# An antibody interface with an ACB domain

## The target and its site

The target was an ACB (acyl-CoA-binding) domain-containing protein from Eumetazoa, possibly represented here by a single domain. Its site comprised a helical face and an adjoining loop.

Target sequence: MEEEFKSAVDKINNLASKPSNEDLLEIYGLYKQATVGDCNTDRPGFFDQKNRAKWDSWNSKKGMSTEEAKQAYIKKANSL

Starting antibody Fv: VH: EVKLQESGGGLVQPGGSLKLSCATSGFDFDFFAMYWVRQTPEKRLEWVAYIGRFDFPTYYPDTVKGRFTISRDNAKNTLYLQMSRLKSEDTAMYYCARQLLLGSLEYWGQGTTVTVSS VL: DIVLTQSPSSLSASLGDTITITCHASQNNLASSSWYQQKPGNIPKLLIYKASTLHTGVPSRFSGSGSGTGFTLTISSLQPEDIATYYCQQGNGGRTTFGGGTKLEIK

This is the structural model for those sequences.
Amino acid sequence: MEEEFKSAVDKINNLASKPSNEDLLEIYGLYKQATVGDCNTDRPGFFDQKNRAKWDSWNSKKGMSTEEAKQAYIKKANSL
Amino acid sequence: EVKLQESGGGLVQPGGSLKLSCATSGFDFDFFAMYWVRQTPEKRLEWVAYIGRFDFPTYYPDTVKGRFTISRDNAKNTLYLQMSRLKSEDTAMYYCARQLLLGSLEYWGQGTTVTVSS
Amino acid sequence: DIVLTQSPSSLSASLGDTITITCHASQNNLASSSWYQQKPGNIPKLLIYKASTLHTGVPSRFSGSGSGTGFTLTISSLQPEDIATYYCQQGNGGRTTFGGGTKLEIK
């Protein structure tokens, strides 16, 4: 699992074309859930829409175990 | 407008340490892999560090591995290079750069000079 | 690691000439091959990535091509502003190597 997760991280960093912002946000949320766990910060203020989108992606993964988040990350990376 | 600006260079004795910073703005810093590249007095370009999107993985050439550490503070949109056990061969202009794709470097900072001299 | 051999190390040419600069890599990885221009006193500028794709704003007289482990930069109709040092680059999984550079002078 850990080696598969590291391989998926390498894949995302070495894509031949730019991923969409939607895909990057999903990958960000899964990455944070897999490496930090449940979202543990306050939602950024309304005028900080970029950081709010990232926070919302991470927070939406709340309750996933580390292993579940790594598996979801791997699946998402393979679809790209 | 994408901006990268290095700072923290200077004159240091062999064996010394120095920490470089690269302040970034105009893009979503977390989403980009970042590089440190140096240019020697002989004008050679040498890669010295890589950090992936978000904060992982990190890679180094053997010439600096174990002495240099790349890191990023995504909340501050800032990239760092911690340099230790500096040698005269580390004398160079140090650039931070943002990856476009597959190692290509689309944006470069203005550079900060590190001189290692006794 | 990638071994990258760039030639020539220097080149003198006339305005209007077409010149080529060649880079040979230890591996076939054209998708990760790039070219940079560095004018005197300036920072490096990306010209070409993926061996043949022009970066935004680069004049069409610059072109890149590659086959196998070799890739080239071609500059046609040389202009005075093309005085620079040119570098090839190839990446591999986050690691990268630069060529030794080609100093172009216009006589």

Residues were numbered sequentially along each chain, not by an antibody scheme. Every structure and binding outcome described here came from computation rather than experiment.

In the starting model, the heavy-chain loops CDR-H1 and CDR-H2 lay against the target's helices, around N13, L24, Y28, Y31 and K54, while CDR-H3 and light-chain K50 met the target loop spanning N14 to P19. Each design was made from, and compared with, the best sequence so far, termed the template.

## CDR-H1 and CDR-H2 on the helical face

Against the template, the heavy-chain Y50P design lost heavily on predicted affinity. The tyrosine had only grazed target N13, and proline made no lasting contact. Heavy-chain R53 and L101 also parted from target L24 and K18, respectively, suggesting that proline had disturbed the structure supporting the loops.

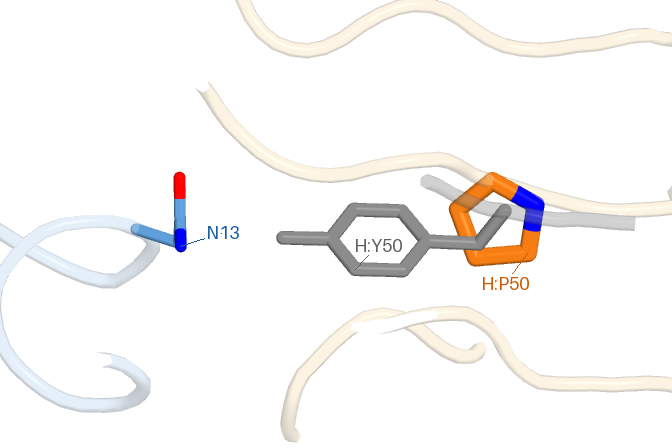
Heavy-chain Y50P beside target N13, with the old side chain in gray, the new one in orange and the target in blue. In every panel, a dashed line is a polar contact in that particular model; the description keeps to bonds found in a majority of the models.

The heavy-chain F31M design was predicted to bind far less strongly than the template. Phenylalanine had rested against target L24, L25, Y28 and K54. Methionine kept all but L25, while heavy-chain D30 and R53 lost their packing against target K54 and L24, respectively. A flexible hydrophobic chain apparently could not replace the flat, rigid ring.

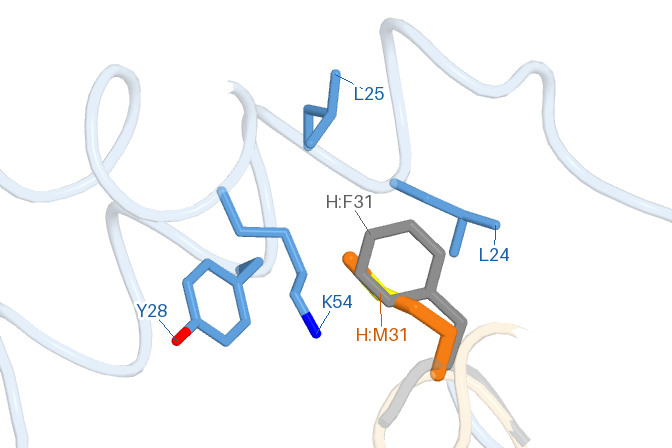
Heavy-chain F31M with target L24, L25, Y28 and K54.

When heavy-chain G52Y was made, modelled binding was much poorer. Glycine had scarcely reached target N13, whereas tyrosine lay against V9 and N13, and heavy-chain Y50 gained a hydrogen bond to N13. However, heavy-chain R53 lost its hydrogen bonds to target I12 and N13 and its packing against the latter, so the added bulk probably displaced it.

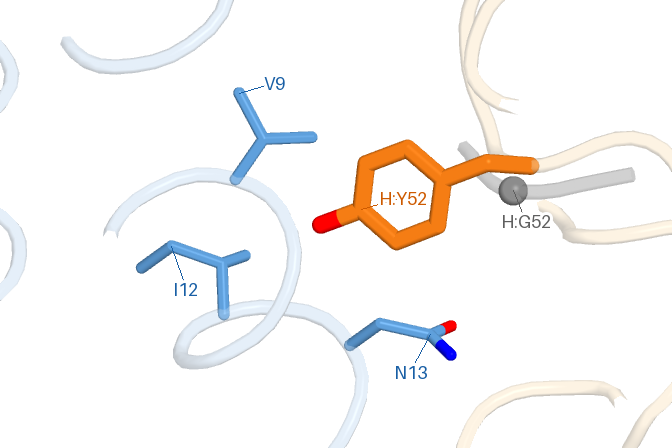
Heavy-chain G52Y with target V9, I12 and N13.

With heavy-chain G52S, the antibody was expected to grip the target far worse. No reliable pose emerged, leaving the contacts unknown, although even a small side chain may have been too much beside target N13.

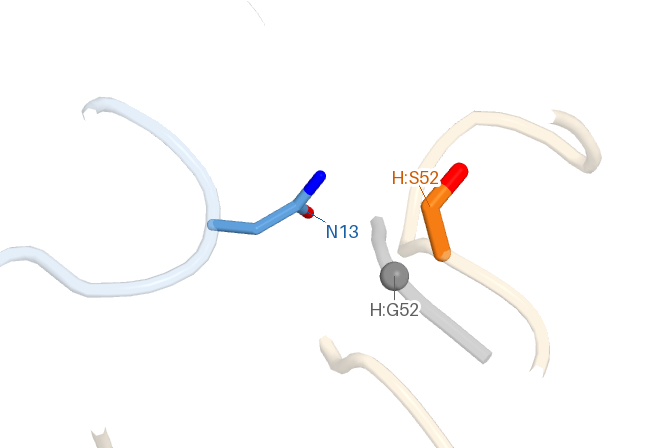
Heavy-chain G52S with target N13.

The heavy-chain F31L design fell far behind the template in predicted affinity. Leucine merely brushed target L24 and gave up the ring's contacts with L25, Y28 and K54. Hydrophobicity alone again seemed insufficient for this broad patch.

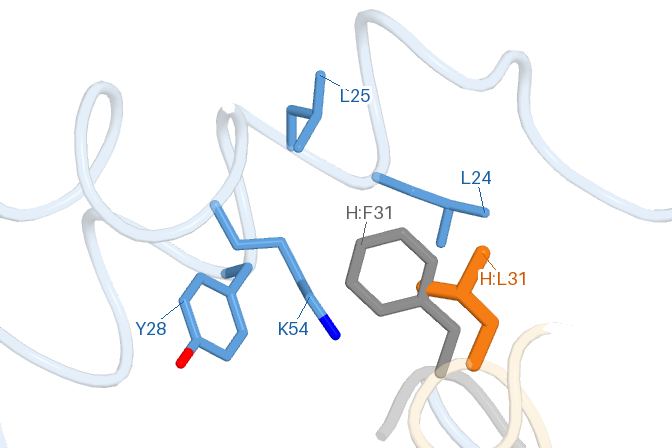
Heavy-chain F31L with target L24, L25, Y28 and K54.

The heavy-chain G52N design bound far less strongly than the template in the computation. Like the serine design, it could not be placed with confidence. Small, polar and aromatic replacements had all fared badly, suggesting a need for glycine's minimal size or backbone freedom.

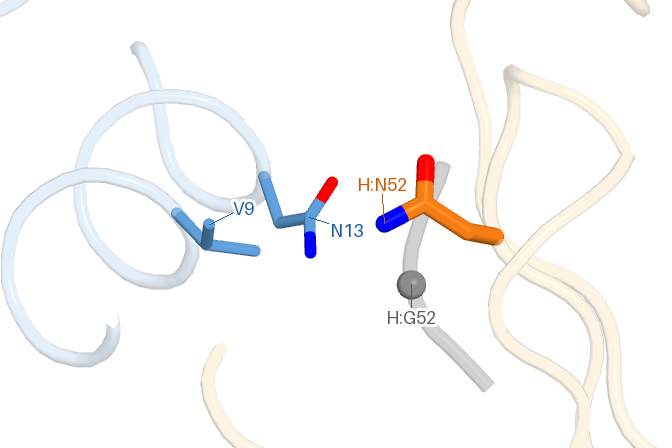
Heavy-chain G52N with target V9 and N13.

## CDR-L3 and CDR-H3 around target N14

When light-chain G93R was made, predicted binding improved. Glycine had only skimmed target N14, but arginine lay against it and formed a salt bridge with target D10. The long, positively charged side chain plausibly helped by reaching an acidic group that glycine could not. This design became the template.

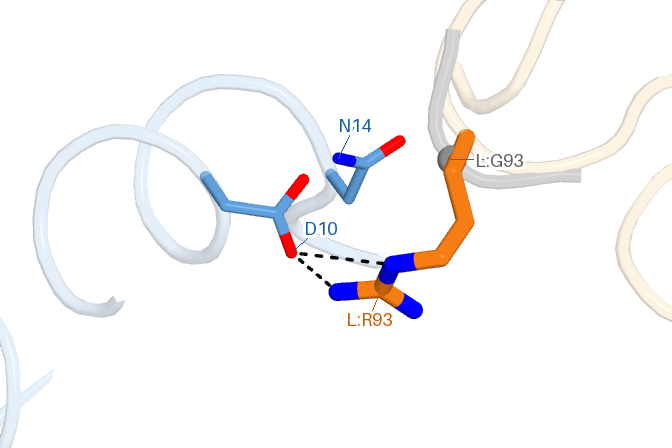
Light-chain G93R with target D10 and N14.

With heavy-chain L102V, the modelled grip was far weaker than the new template's. Leucine had nestled against target N14, L15 and A16, which the shorter valine hardly reached, and light-chain R93 lost its packing against N14. A new hydrogen bond from heavy-chain Q99 to the target N13 backbone evidently did not compensate.

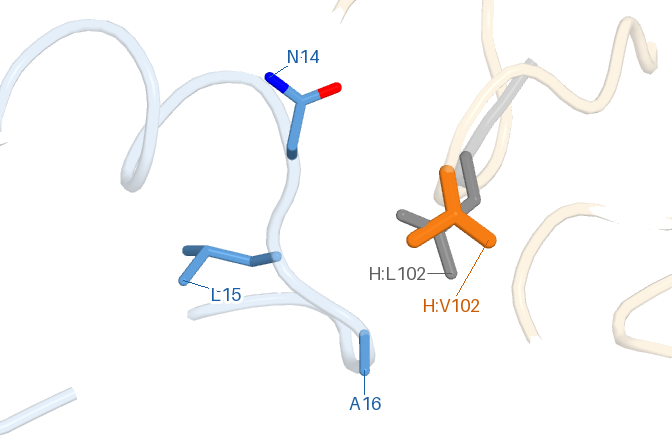
Heavy-chain L102V with target N14, L15 and A16.

## Aromatic and acidic positions in CDR-H1 and CDR-H2

Against the template, heavy-chain F31V lost by a wide margin on predicted affinity. Valine contacted target K18 instead of L24, L25, Y28 and K54, and was presumably too small to span the patch that the ring had covered.

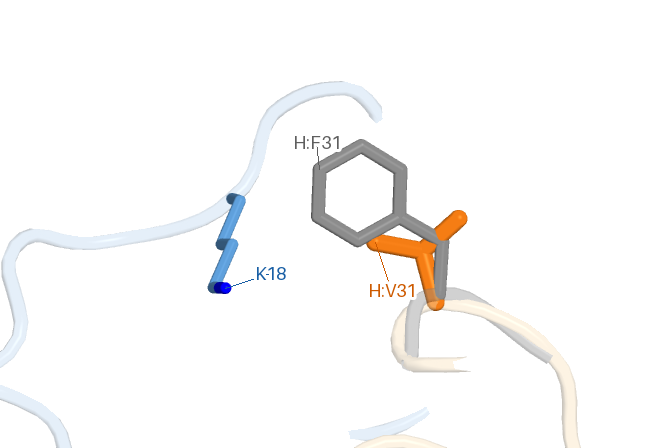
Heavy-chain F31V with target K18, the old binder superimposed on the new pose.

The heavy-chain F31E design was computed to bind much less strongly than the template. Glutamate left the same patch for a salt bridge with target K18, and the pose shifted. Heavy-chain D30 gained a salt bridge to target K50, but heavy-chain D28 lost its bridge to target K54, and heavy-chain F54 and D55 lost their respective packing and hydrogen bond with target Y31. The new charge pairs seemed a poor exchange for the original fit.

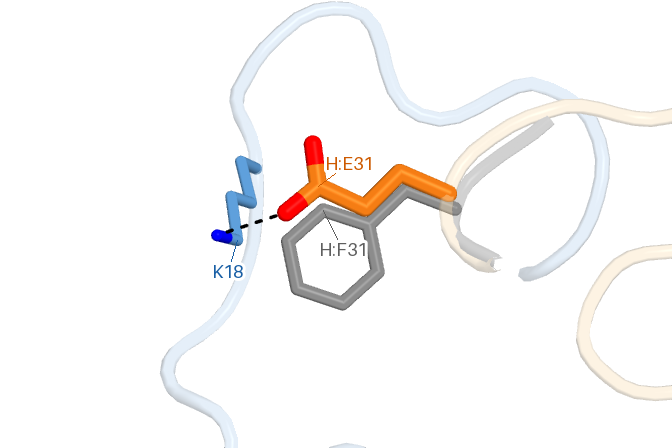
Heavy-chain F31E with target K18, the old binder superimposed on the new pose.

When heavy-chain F56W was introduced, binding was predicted to be better. In the template, phenylalanine had contacted target V9 and hydrogen-bonded through its backbone to N13. Tryptophan preserved these interactions and also reached target K6, its larger ring probably covering more of the helix. Elsewhere, light-chain K50 settled against target A16. Heavy-chain R53 lost target L24, suggesting that this contact was dispensable. The mutation joined light-chain G93R in the template.

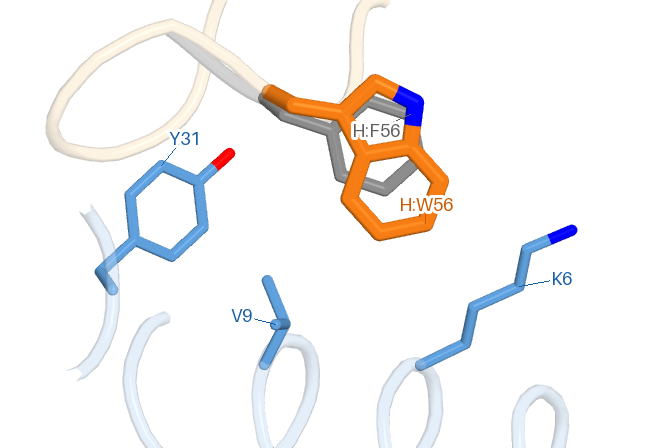
Heavy-chain F56W with target K6, V9 and Y31.

With heavy-chain D30Y, the antibody was predicted to hold the target far less well. Tyrosine traded a salt bridge with target K54 for contact with Y28, and light-chain K50 lost its packing against target A16. Charge pairing appeared more valuable here than extra aromatic surface.

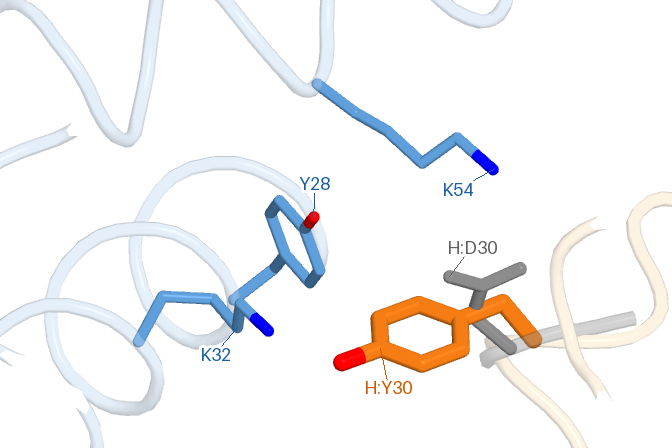
Heavy-chain D30Y with target Y28, K32 and K54.

The heavy-chain F54L design lost to the template on computed affinity. Leucine retained contact with target Y28 and Y31 but not I27, and so probably filled this hydrophobic site less completely than phenylalanine.

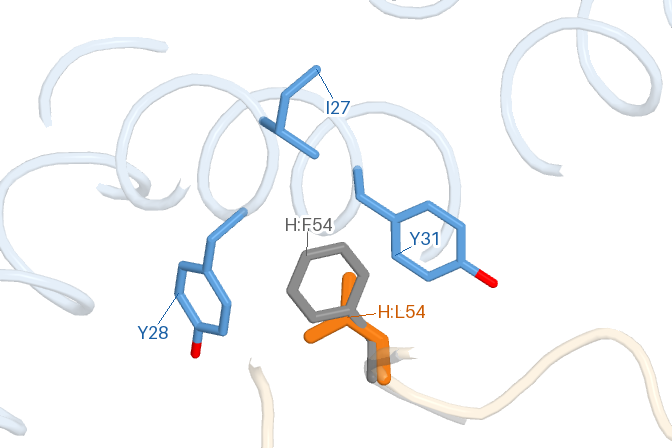
Heavy-chain F54L with target I27, Y28 and Y31.

The heavy-chain F31S design was expected to bind far less strongly than the template. Serine made no stable contact in place of those with target L24, L25, Y28 and K54, and the antibody adopted a different pose. Together with the other replacements here, this suggested that the ring helped to position the whole binder.

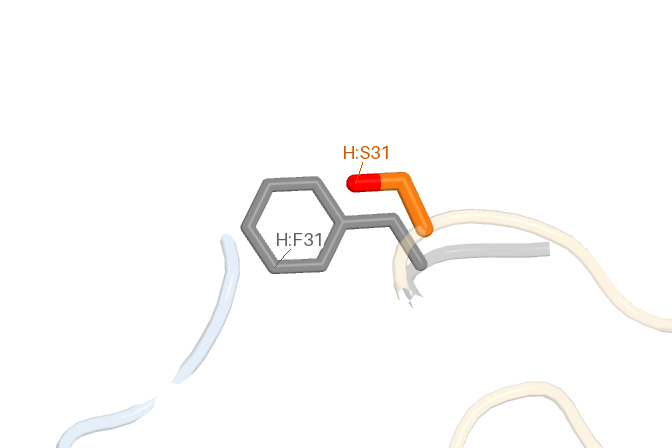
Heavy-chain F31S, with the old binder superimposed on the new pose.

## The target loop and its flanking helices

When heavy-chain L102W was made, predicted binding was much poorer. Tryptophan contacted target N14 and formed a backbone hydrogen bond to it, but abandoned L15 and A16. Although light-chain R93 gained packing against target D10, heavy-chain L101 lost target K18 and light-chain K50 lost target A16. With valine also disfavored, the loop seemed to require leucine's size and shape.

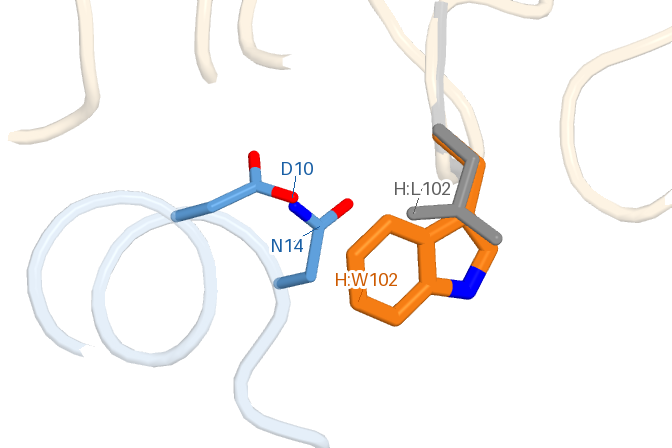
Heavy-chain L102W with target D10 and N14, the old binder superimposed on the new pose.

With heavy-chain R53S, the computed grip was far worse. Serine kept the backbone hydrogen bond to target N13 and added a side-chain bond to it, but lost arginine's packing there and its hydrogen bond to the target I12 backbone. It was probably too short to reach that carbonyl.

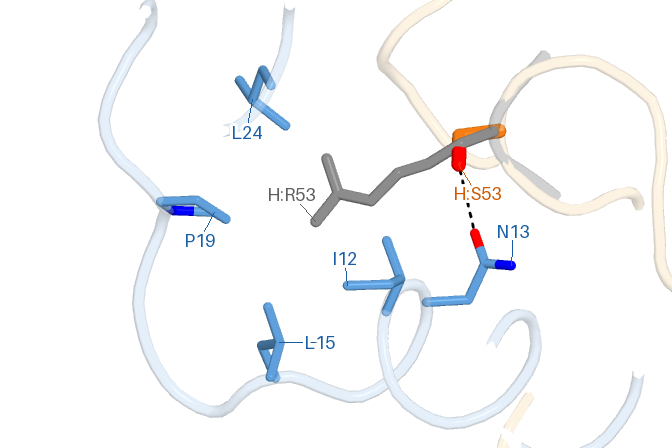
Heavy-chain R53S with target I12, N13, L15, P19 and L24.

Against the template, heavy-chain F54H lost heavily on predicted affinity. Histidine stayed against target Y31 and hydrogen-bonded to Y73, but relinquished I27 and Y28. Heavy-chain R53 and D55 also lost packing against target N13 and Y31, respectively. Since leucine had cost less, hydrophobic coverage seemed to matter more here than a ring as such.

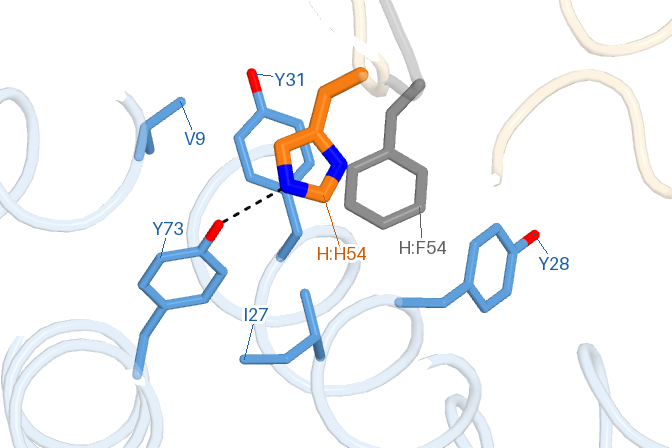
Heavy-chain F54H with target V9, I27, Y28, Y31 and Y73.

The heavy-chain R53K design was predicted to bind about as strongly as the template. Lysine reproduced the hydrogen bond to the target I12 backbone and the interactions with N13. Set beside serine, this suggested that either long, positively charged donor would serve. The template kept its arginine.

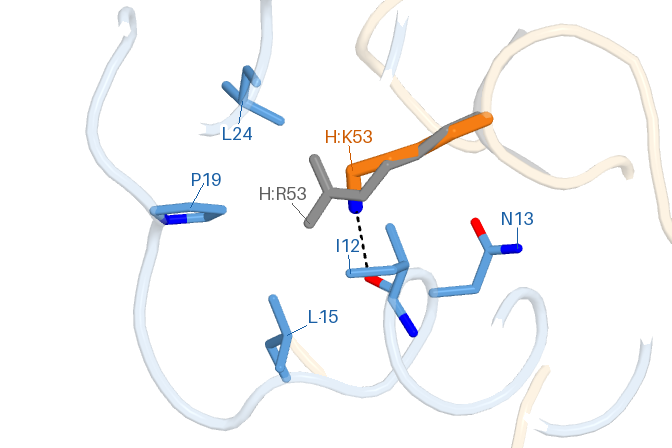
Heavy-chain R53K with target I12, N13, L15, P19 and L24.

## The interface as a whole

The best design combined light-chain G93R with heavy-chain F56W. Its interface was modelled with confidence, and its predicted binding was far better than that of the starting antibody.

Final sequence: VH: EVKLQESGGGLVQPGGSLKLSCATSGFDFDFFAMYWVRQTPEKRLEWVAYIGRFDWPTYYPDTVKGRFTISRDNAKNTLYLQMSRLKSEDTAMYYCARQLLLGSLEYWGQGTTVTVSS VL: DIVLTQSPSSLSASLGDTITITCHASQNNLASSSWYQQKPGNIPKLLIYKASTLHTGVPSRFSGSGSGTGFTLTISSLQPEDIATYYCQQGNRGRTTFGGGTKLEIK

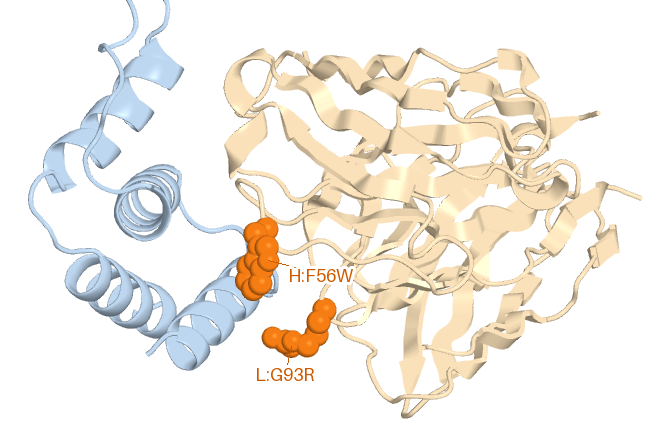
The final complex, with the target in pale blue, the antibody in pale orange and the side chains introduced by light-chain G93R and heavy-chain F56W as orange spheres.

On the helical face, the predictions favored phenylalanine at heavy-chain 31, over target L24, L25, Y28 and K54, and at heavy-chain 54, over target I27, Y28 and Y31. Tryptophan was preferred at heavy-chain 56, against target K6 and V9. They also favored complementary charges, with aspartate at heavy-chain 30 facing target K54 and arginine at light-chain 93 facing target D10. Nearer the loop, they called for arginine or lysine at heavy-chain 53 to reach the target I12 backbone, and leucine at heavy-chain 102 to follow target N14 to A16.

The predictions argued against proline at heavy-chain 50, a side chain at heavy-chain 52, smaller or more polar substitutes for heavy-chain F31 and F54, and shrinking or enlarging heavy-chain L102. New contacts were favored where they left this core of packing, hydrogen bonds and salt bridges in place.